Mutating a nanobody against peptide deformylase

The target is bacterial peptide deformylase, the enzyme that removes the formyl group from the first methionine of newly made proteins. The site is built from helices, strands and loops, and presents a mixture of aromatic, aliphatic and charged side chains.

Target sequence: MQNERNKAGSGEPQPMRKVLDCDSPILRKKSKPITKIDDDLIDLIKEMFVIMKTTAPKGIGFAAPQIGELIRLVVIDYGEGEMVFINPEILSREGECIYKEGCLSIPGLWADVKRAEKIRFACTNLRGKRVEGEATGILARVLQHEIDHLDGKLFTDYIEPGQEIELDEGVTLPKRFQEKLMKGDKK

Starting nanobody sequence: QVKLQQSGGGLVQPGGSLRLSCAASESLLYVRTAGWYRQAPGNQRELVATITLGGRTNYADSVKGRFTISRDNAKNTVYLQMNNLEPGDTAVYYCNLEPYRLHGPDPNYWGQGTQVTVSS

The predicted pose of the binder on its target:
């Protein structure tokens, strides 16, 4: 059964699904594997790309749990073409690097996050075949970020007490994040 | 904050060559677009050349065939090779990097500027 809140009206544009924020319990749940590639999945993939590209500010990676779908699906487009990752799995990690991250589900907050510099990964392509690849740079960064969403992890989980963070003007954090994320003069 | 350190400018005679360098404090593997711009006295800053992460280049018409932009990801450095220089190329040259942000507007970083003077 389709989600009744998102059923299309006759002849009018349908509202896009909303990106869930970091307070949503759904973002802490583990997503389930995708077992079949059907027209509903293809439609979801198309919708995810539209949402990612039309959100202000836009994203370059997006995970299905962020719109309430607890399935292991990630989409990426950082300007070099649309990429779809079904049931992605990190097979190995090599090196480390630090880069500033943000998330569509946590608007206006940025922090440095340490992740692997190079990864090997596996995923299922749209023809149902299991494939492997390697990634470095921005692709490796985004893949690790988005796969974390499938396991209920947020990039803010990596922020250490007292670590500096960046906030957009006018953005405030919930009190519990402020207490965790304050600079280390309380350590 | 990406820090950019430029080098390679100076005084050259018409027909000469210079190579400009722009060293970045962060990996270029996180940079969507790198570029060079220039500004002569009394003029607006204008695009000279760009290069994307994928290696696609774009040049201002006035420099096509004479200038070559390149990037060395291992050295985190962007170059502008300028050949057959003309007095009209006299300007302050600025490098520019547009790194990716995972979710948000891409930031823009500028080098300090390097004077290139082509004597008449």
């Amino acid at each position: 059964m389709q989600n009744e809140r998102n059923k299309a009206g006759s002849g009018e544009p349908q509202p896009m699904r909303k990106v869930l924020d970091c307070d949503s319990p759904i973002l802490r749940k583990k997503s389930k594997p995708i077992t079949k590639i059907d027209d509903d999945l293809i439609d979801l993939i198309k919708e995810m790309f539209v949402i990612m590209k039309t959100t202000a500010p836009k994203g370059i990676g997006f995970a299905a749990p962020q719109i309430g779908e607890l399935i292991r699906l990630v989409v990426i487009d950082y300007g070099e073409g649309e990429m779809v990752f079904i049931n992605p799995e990190i097979l190995s990690r090599e090196g480390e690097c630090i880069y500033k991250e943000g998330c569509l589900s946590i608007p206006g907050l940025w922090a440095d996050v340490k992740r692997a510099e190079k990864i090997r990964f596996a995923c299922t392509n749209l023809r149902g075949k299991r494939v492997e690849g390697e990634a470095t740079g921005i692709l490796a960064r985004v893949l690790q970020h988005e796969i974390d969403h499938l396991d209920g992890k947020l990039f803010t989980d990596y922020i250490e007490p007292g670590q500096e963070i960046e906030l957009d003007e006018g953005v405030t954090l919930p009190k519990r994040f402020q207490e965790k994320l304050m600079k280390g003069d309380k350590k | 904050q990406v820090k950019l350190q430029q080098s390679g400018g100076g005084l050259v005679q018409p027909g000469g060559s210079l190579r400009l360098s722009c060293a970045a404090s962060e990996s270029l593997l996180y940079v969507r677009t790198a570029g060079w711009y220039r500004q002569a006295p009394g003029n607006q800053r204008e695009l000279v050349a760009t290069i994307t992460l994928g290696g696609r280049t774009n040049y201002a018409d006035s420099v096509k065939g004479r200038f070559t932009i390149s990037r060395d990801n291992a050295k985190n450095t962007v170059y502008l090779q300028m050949n057959n220089l003309e007095p009209g190329d006299t300007a302050v040259y600025y490098c520019n990097l547009e790194p990716y942000r995972l979710h948000g507007p891409d930031p823009n970083y500028w080098g300090q500027g390097t004077q290139v003077t082509v004597s008449s």

All structures and binding outcomes here come from computational prediction, not measurement. Residues are numbered sequentially along each chain, not by an antibody scheme. Every mutation is in one of the binder's recognition loops (CDRs), and each mutant is built on and compared with the working design, the best so far.

1. R32L replaces a CDR1 arginine that only grazes target Y78. Is the predicted effect on binding a gain, a loss or neutral? Prediction: A large loss. The mutant has no reliable placement on the target. So faint a contact does not explain this, though the arginine may help shape the binding loops.

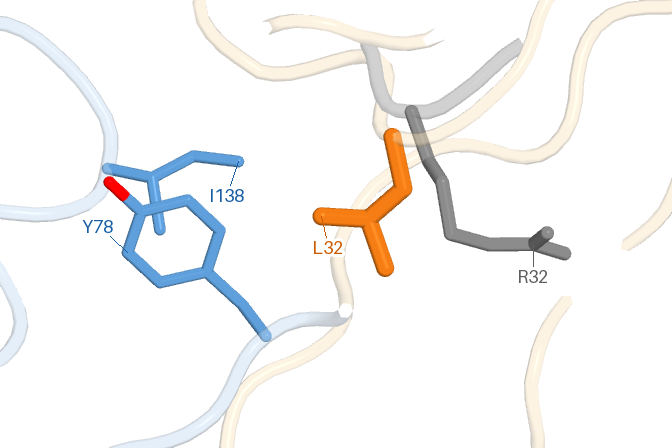
R32L beside target Y78 and I138, with the old side chain gray, the new one orange and target residues blue. Dashes in these pictures mark polar contacts in a single prediction; the text goes by what most predictions agree on, which may be fewer bonds.

2. L102E changes a CDR3 leucine that rests against target Y99, E101, R141, V142 and H145 and shares a backbone hydrogen bond with I60. Does it weaken or strengthen the modelled association? Prediction: It weakens it greatly. No dependable complex emerges, probably because a carboxylate is costly to bury beside target V142 and the acidic E101.

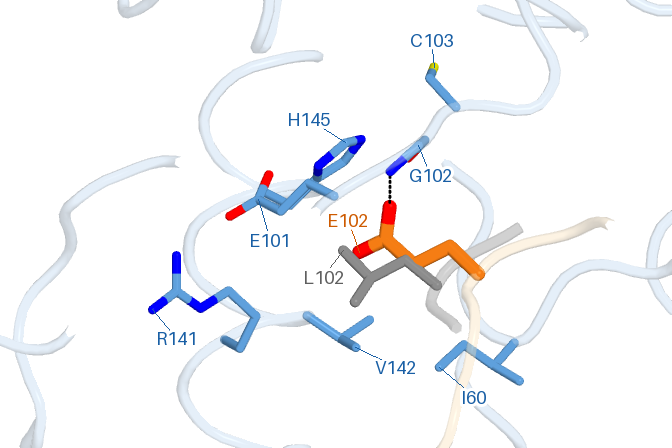
L102E among target I60, E101, R141, V142 and H145.

3. Y30W replaces a CDR1 tyrosine that lies against target Y99, G137, I138 and R141 and hydrogen-bonds to R141. Is the mutant predicted to improve on the working design? Prediction: No, a long step backward. Its position on the target is uncertain. The double ring of tryptophan may be too large for this niche.

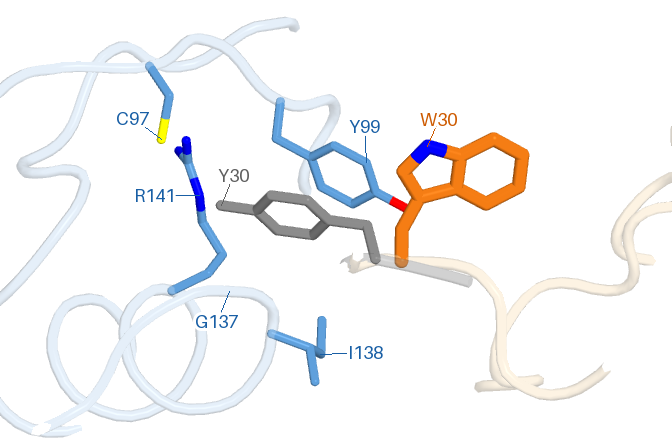
Y30W overlaid on the earlier pose, with target C97, Y99, G137, I138 and R141.

4. P105F changes a CDR3 proline that sits against target P57. True or false: this is expected to cost some binding. Prediction: False; binding stays about the same. Phenylalanine meets the same P57, so its larger surface apparently adds little. The starting sequence remains the working design.

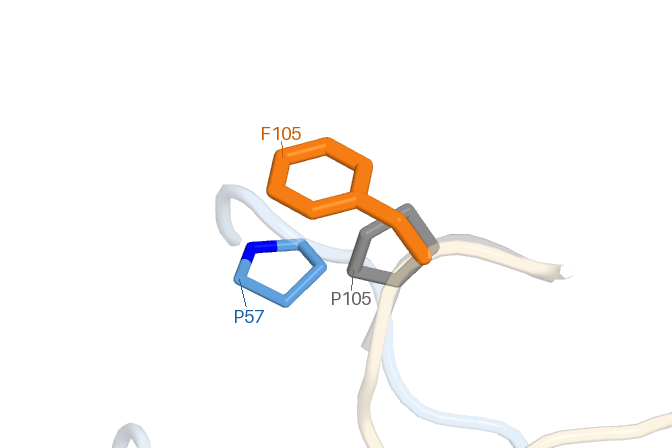
P105F next to target P57.

5. Y30F removes the hydroxyl from the tyrosine that contacts target Y99, G137 and I138 and both touches and hydrogen-bonds to R141. Is this a predicted gain, a loss or neutral? Prediction: A gain. The hydrogen bond goes, but the ring keeps its neighbours and adds target C97. The niche seems to prefer a plain benzene ring, perhaps because the hydroxyl costs more to accommodate than its bond repays. Y30F joins the working design.

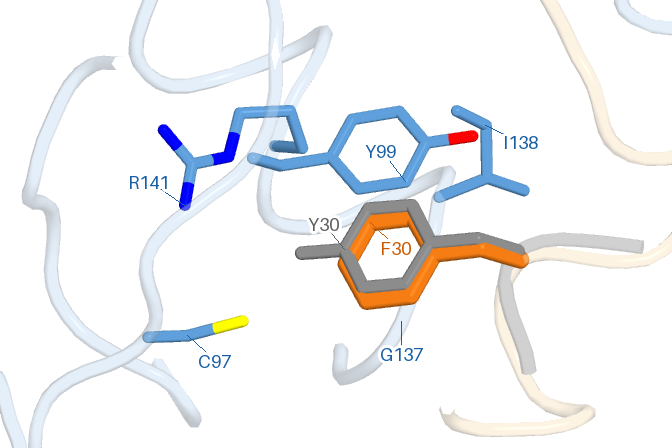
Y30F among target C97, Y99, G137, I138 and R141.

6. R101L replaces a CDR3 arginine that leans on target W110 and forms a salt bridge with E166. Does the computed association weaken or strengthen? Prediction: It weakens sharply. No convincing bound arrangement is found. Leucine offers nonpolar surface but cannot pair with a glutamate, so the lost charge and reach are likely causes.

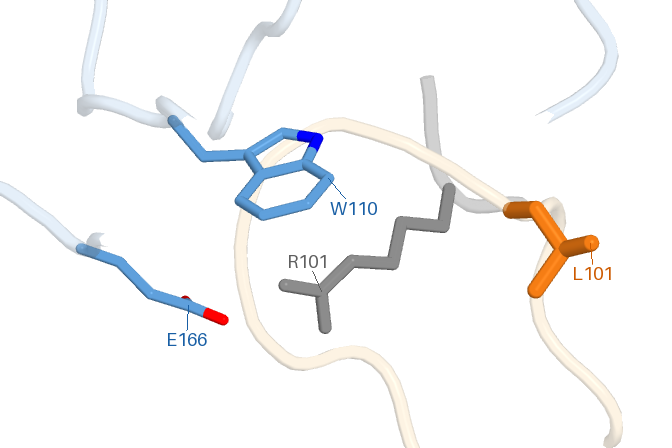
R101L overlaid on the earlier pose, with target W110 and E166.

7. F30L exchanges the ring nestled among target C97, Y99, G137, I138 and R141 for a branched chain. Is this predicted to be an improvement? Prediction: No, a major step backward. Leucine still touches target Y99, G137 and I138, and its backbone hydrogen-bonds to Y99, but it misses C97 and R141. Binder L29 also leaves target G137. Leucine probably fills the space less completely than a flat ring does.

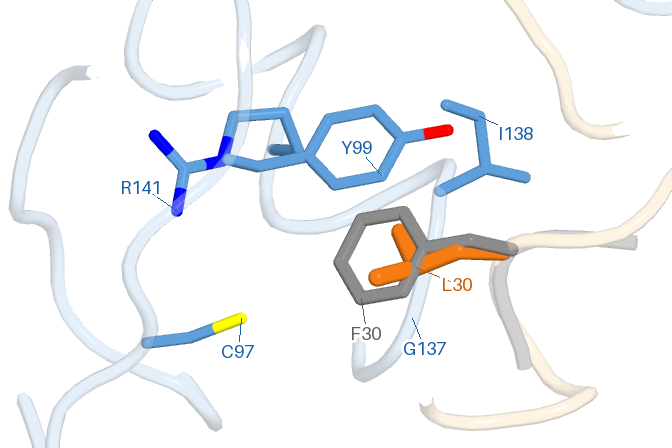
F30L with target C97, Y99, G137, I138 and R141.

8. G104R puts a long side chain on a CDR3 glycine whose backbone hydrogen-bonds to that of target K58. True or false: predicted binding suffers. Prediction: True, and severely. The arginine merely brushes target K100, and the K58 bond is gone. Binder R101 loses target W110 and E166, while binder R32 loses a hydrogen bond to the Y78 backbone. The added bulk appears to dislodge the loop.

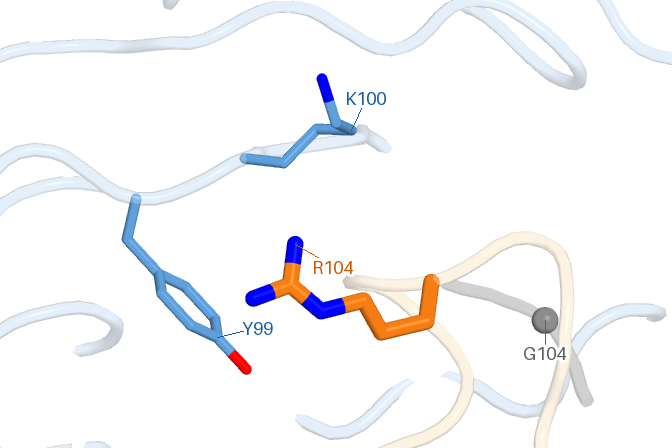
G104R near target Y99 and K100, with the old binder overlaid on the new pose.

9. L53W enlarges a CDR2 leucine that rests on target Y78. Should its modelled effect be labelled gain, loss or neutral? Prediction: Loss, by a wide margin. The binder cannot be placed with confidence. There may be room beside Y78 for leucine but not for a rigid indole.

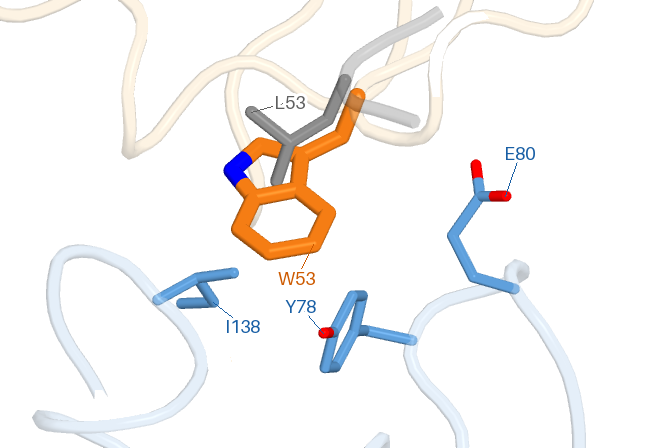
L53W near target Y78, E80 and I138.

10. R101G removes the side chain that lies on target W110 and pairs with E166. Does this weaken or strengthen the predicted association? Prediction: It weakens it greatly. As with leucine, no trustworthy complex results. Since neither a hydrophobic nor a flexible replacement serves, arginine's combination of length and charge probably matters.

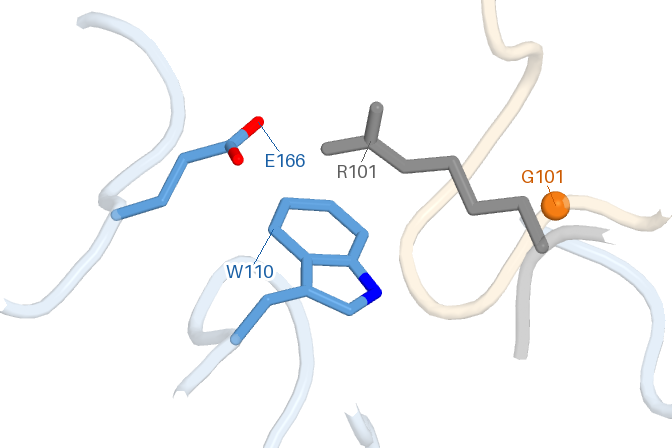
R101G overlaid on the earlier pose, with target W110 and E166.

11. P105K replaces a proline that has no lasting target contact in the current working design. Is an improvement expected? Prediction: Yes, an improvement. Lysine only skims target P57, but binder H103 gains a hydrogen bond to the backbone of target G61. The benefit may be indirect, through the seating of the loop. P105F was neutral in the earlier background, so removing proline may not be enough by itself. The working design becomes Y30F/P105K.

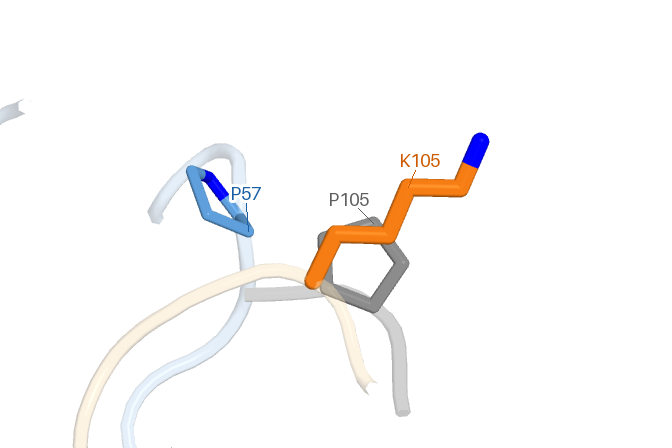
P105K next to target P57.

12. L102T shortens the leucine that now contacts target I60, E101, V142 and H145 and shares a backbone hydrogen bond with G102. True or false: this costs computed binding. Prediction: True, much is lost. Threonine hydrogen-bonds to the backbones of target I60 and G102, but leucine's packing disappears. Binder H103 gives up its contacts with target I60 and its bond to G61, though it reaches P57, and binder G104 bonds to target K58. New polar contacts seem a poor substitute for a buried hydrophobic side chain, consistent with L102E.

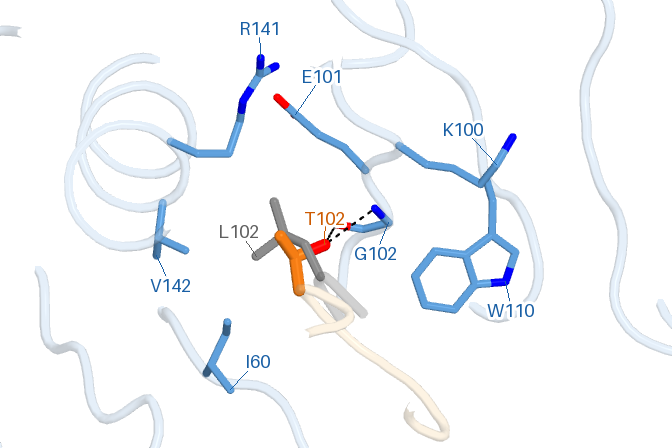
L102T among target I60, E101, G102 and V142.

13. G104A adds a methyl group to a glycine now in light contact with target P57, K58 and W110. Is the expected result gain, loss or neutral? Prediction: A large loss. Alanine settles against target W110, while binder R101 loses that contact and binder H103 loses its packing and hydrogen bond with target I60. Together with G104R, this suggests that the loop needs glycine's small size or backbone freedom.

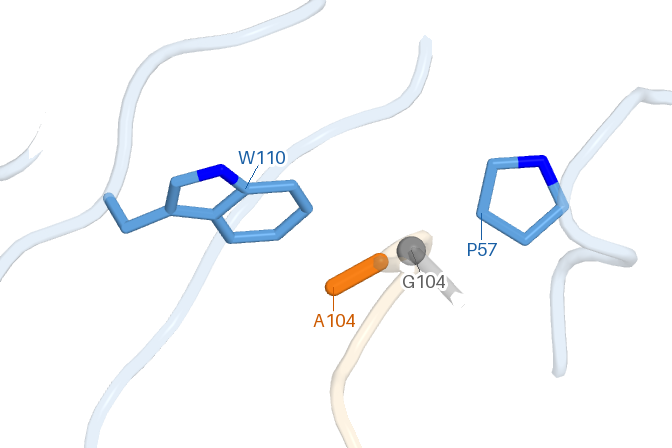
G104A with target P57 and W110.

14. P99I changes a CDR3 proline that scarcely reaches target Y99. Does it weaken or strengthen the modelled association? Prediction: Neither, to any clear degree. Isoleucine is just as marginal against Y99, and binder Y100 loses contact with target I60. The extra hydrophobic surface apparently finds no partner, and the mutation is not kept.

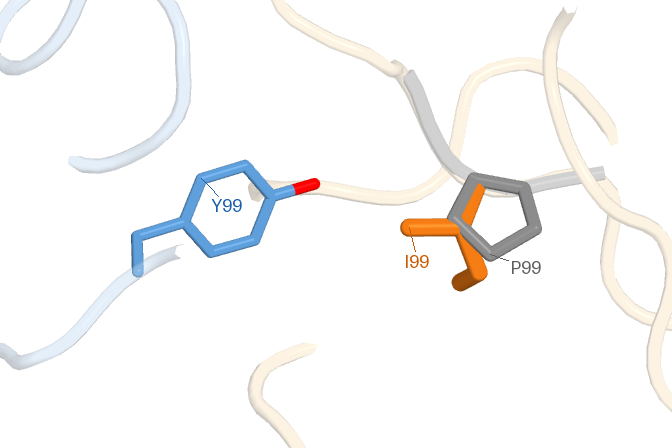
Binder P99I near target Y99.

15. G54L adds a side chain to a CDR2 glycine whose backbone hydrogen-bonds to target E80. Is it predicted to improve on the working design? Prediction: No, a step backward. Leucine presses against E80 and the bond is lost. Binder R32 and H103 lose their bonds to the backbones of target Y78 and G61, respectively, although binder G104 gains one to target K58. Covering a carboxylate with nonpolar surface while removing a bonding partner is probably unfavorable.

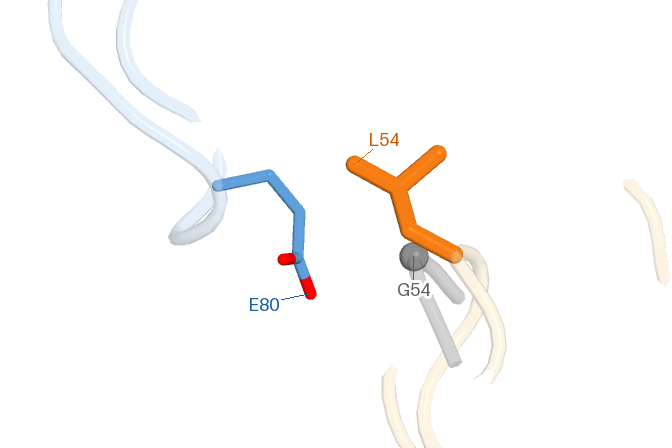
G54L beside target E80.

16. F30Q puts a polar amide in place of the ring that touches target C97, Y99, G137, I138 and R141. True or false: binding is predicted to fall. Prediction: True, it falls steeply. Glutamine keeps only Y99, and a new contact between binder H103 and target G102 does not compensate. A flexible polar chain presumably cannot supply the ring's broad, nonpolar face.

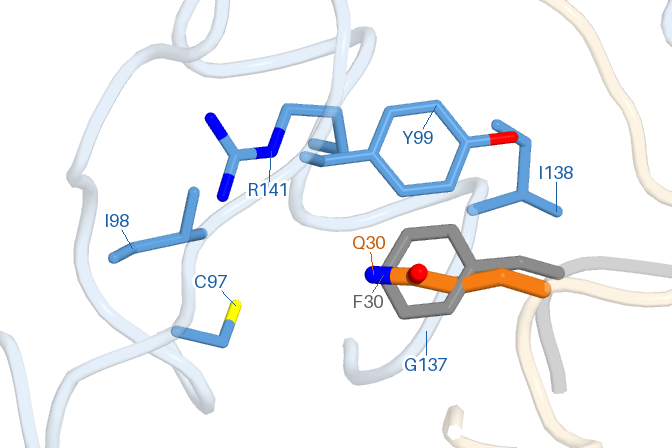
F30Q with target C97, Y99, G137, I138 and R141.

17. P99R places a positive charge where the binder's proline lightly touches target Y99. Is the computed effect a gain, a loss or neutral? Prediction: A gain. Arginine also only grazes Y99, so the contacts do not explain the result. Because isoleucine was neutral, longer-range electrostatics or an arginine-specific effect on the loop is plausible. The working design becomes Y30F/P99R/P105K.

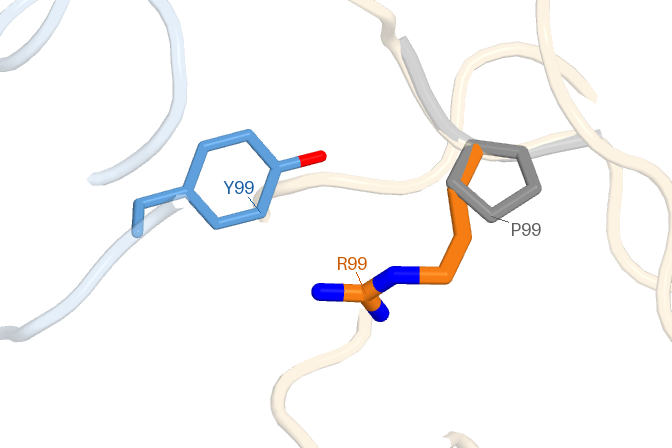
Binder P99R near target Y99.

18. T52Y enlarges a CDR2 threonine that hydrogen-bonds to target E80. Does the predicted association weaken or strengthen? Prediction: It weakens. Tyrosine makes only glancing contact with E80, and binder R56 loses both its salt bridge to E80 and its hydrogen bond to the backbone of target G79. The ring probably crowds this compact polar network.

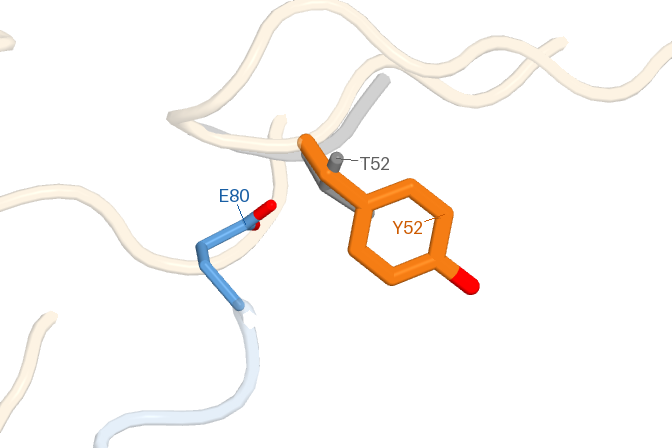
T52Y beside target E80.

The best design overall is Y30F/P99R/P105K, which is predicted to bind far better than the starting nanobody and has a confidently modelled interface.

Final sequence: QVKLQQSGGGLVQPGGSLRLSCAASESLLFVRTAGWYRQAPGNQRELVATITLGGRTNYADSVKGRFTISRDNAKNTVYLQMNNLEPGDTAVYYCNLERYRLHGKDPNYWGQGTQVTVSS

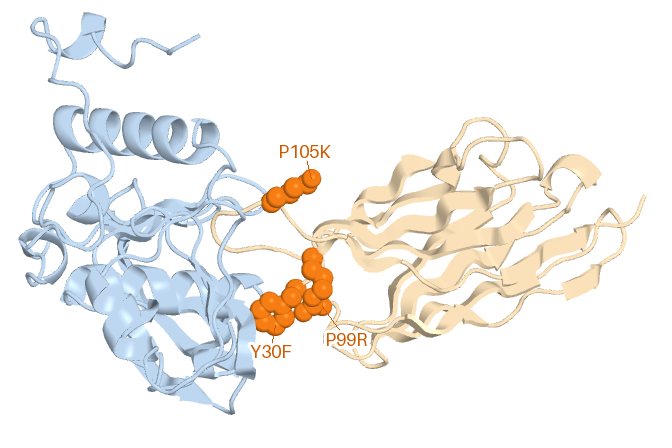
The final complex, with the target pale blue, the binder pale orange and the Y30F/P99R/P105K side chains as orange spheres.

The predictions favor an interface centred on binder residues 100 to 104. They call for a long, positive arginine at 101 against target W110 and E166, a hydrophobic leucine at 102 near target V142 and H145, and glycine at 104. Binder Y100 and H103 make extensive contacts, as does L29 in CDR1, but none of them is tested by mutation.

In CDR1, the predictions favor phenylalanine at 30 over larger, smaller or more polar side chains, and arginine over leucine at 32. In CDR2, they favor L53 against target Y78, with the small T52 and G54 and the positive R56 bonding to target E80. At the margins, arginine at 99 and lysine at 105 help predicted binding despite little direct contact, whereas hydrophobic replacements make little difference. The changes to avoid are added bulk at 52, 53, 54 or 104, polar side chains at 30 or 102, and removal of the arginine at 32 or 101.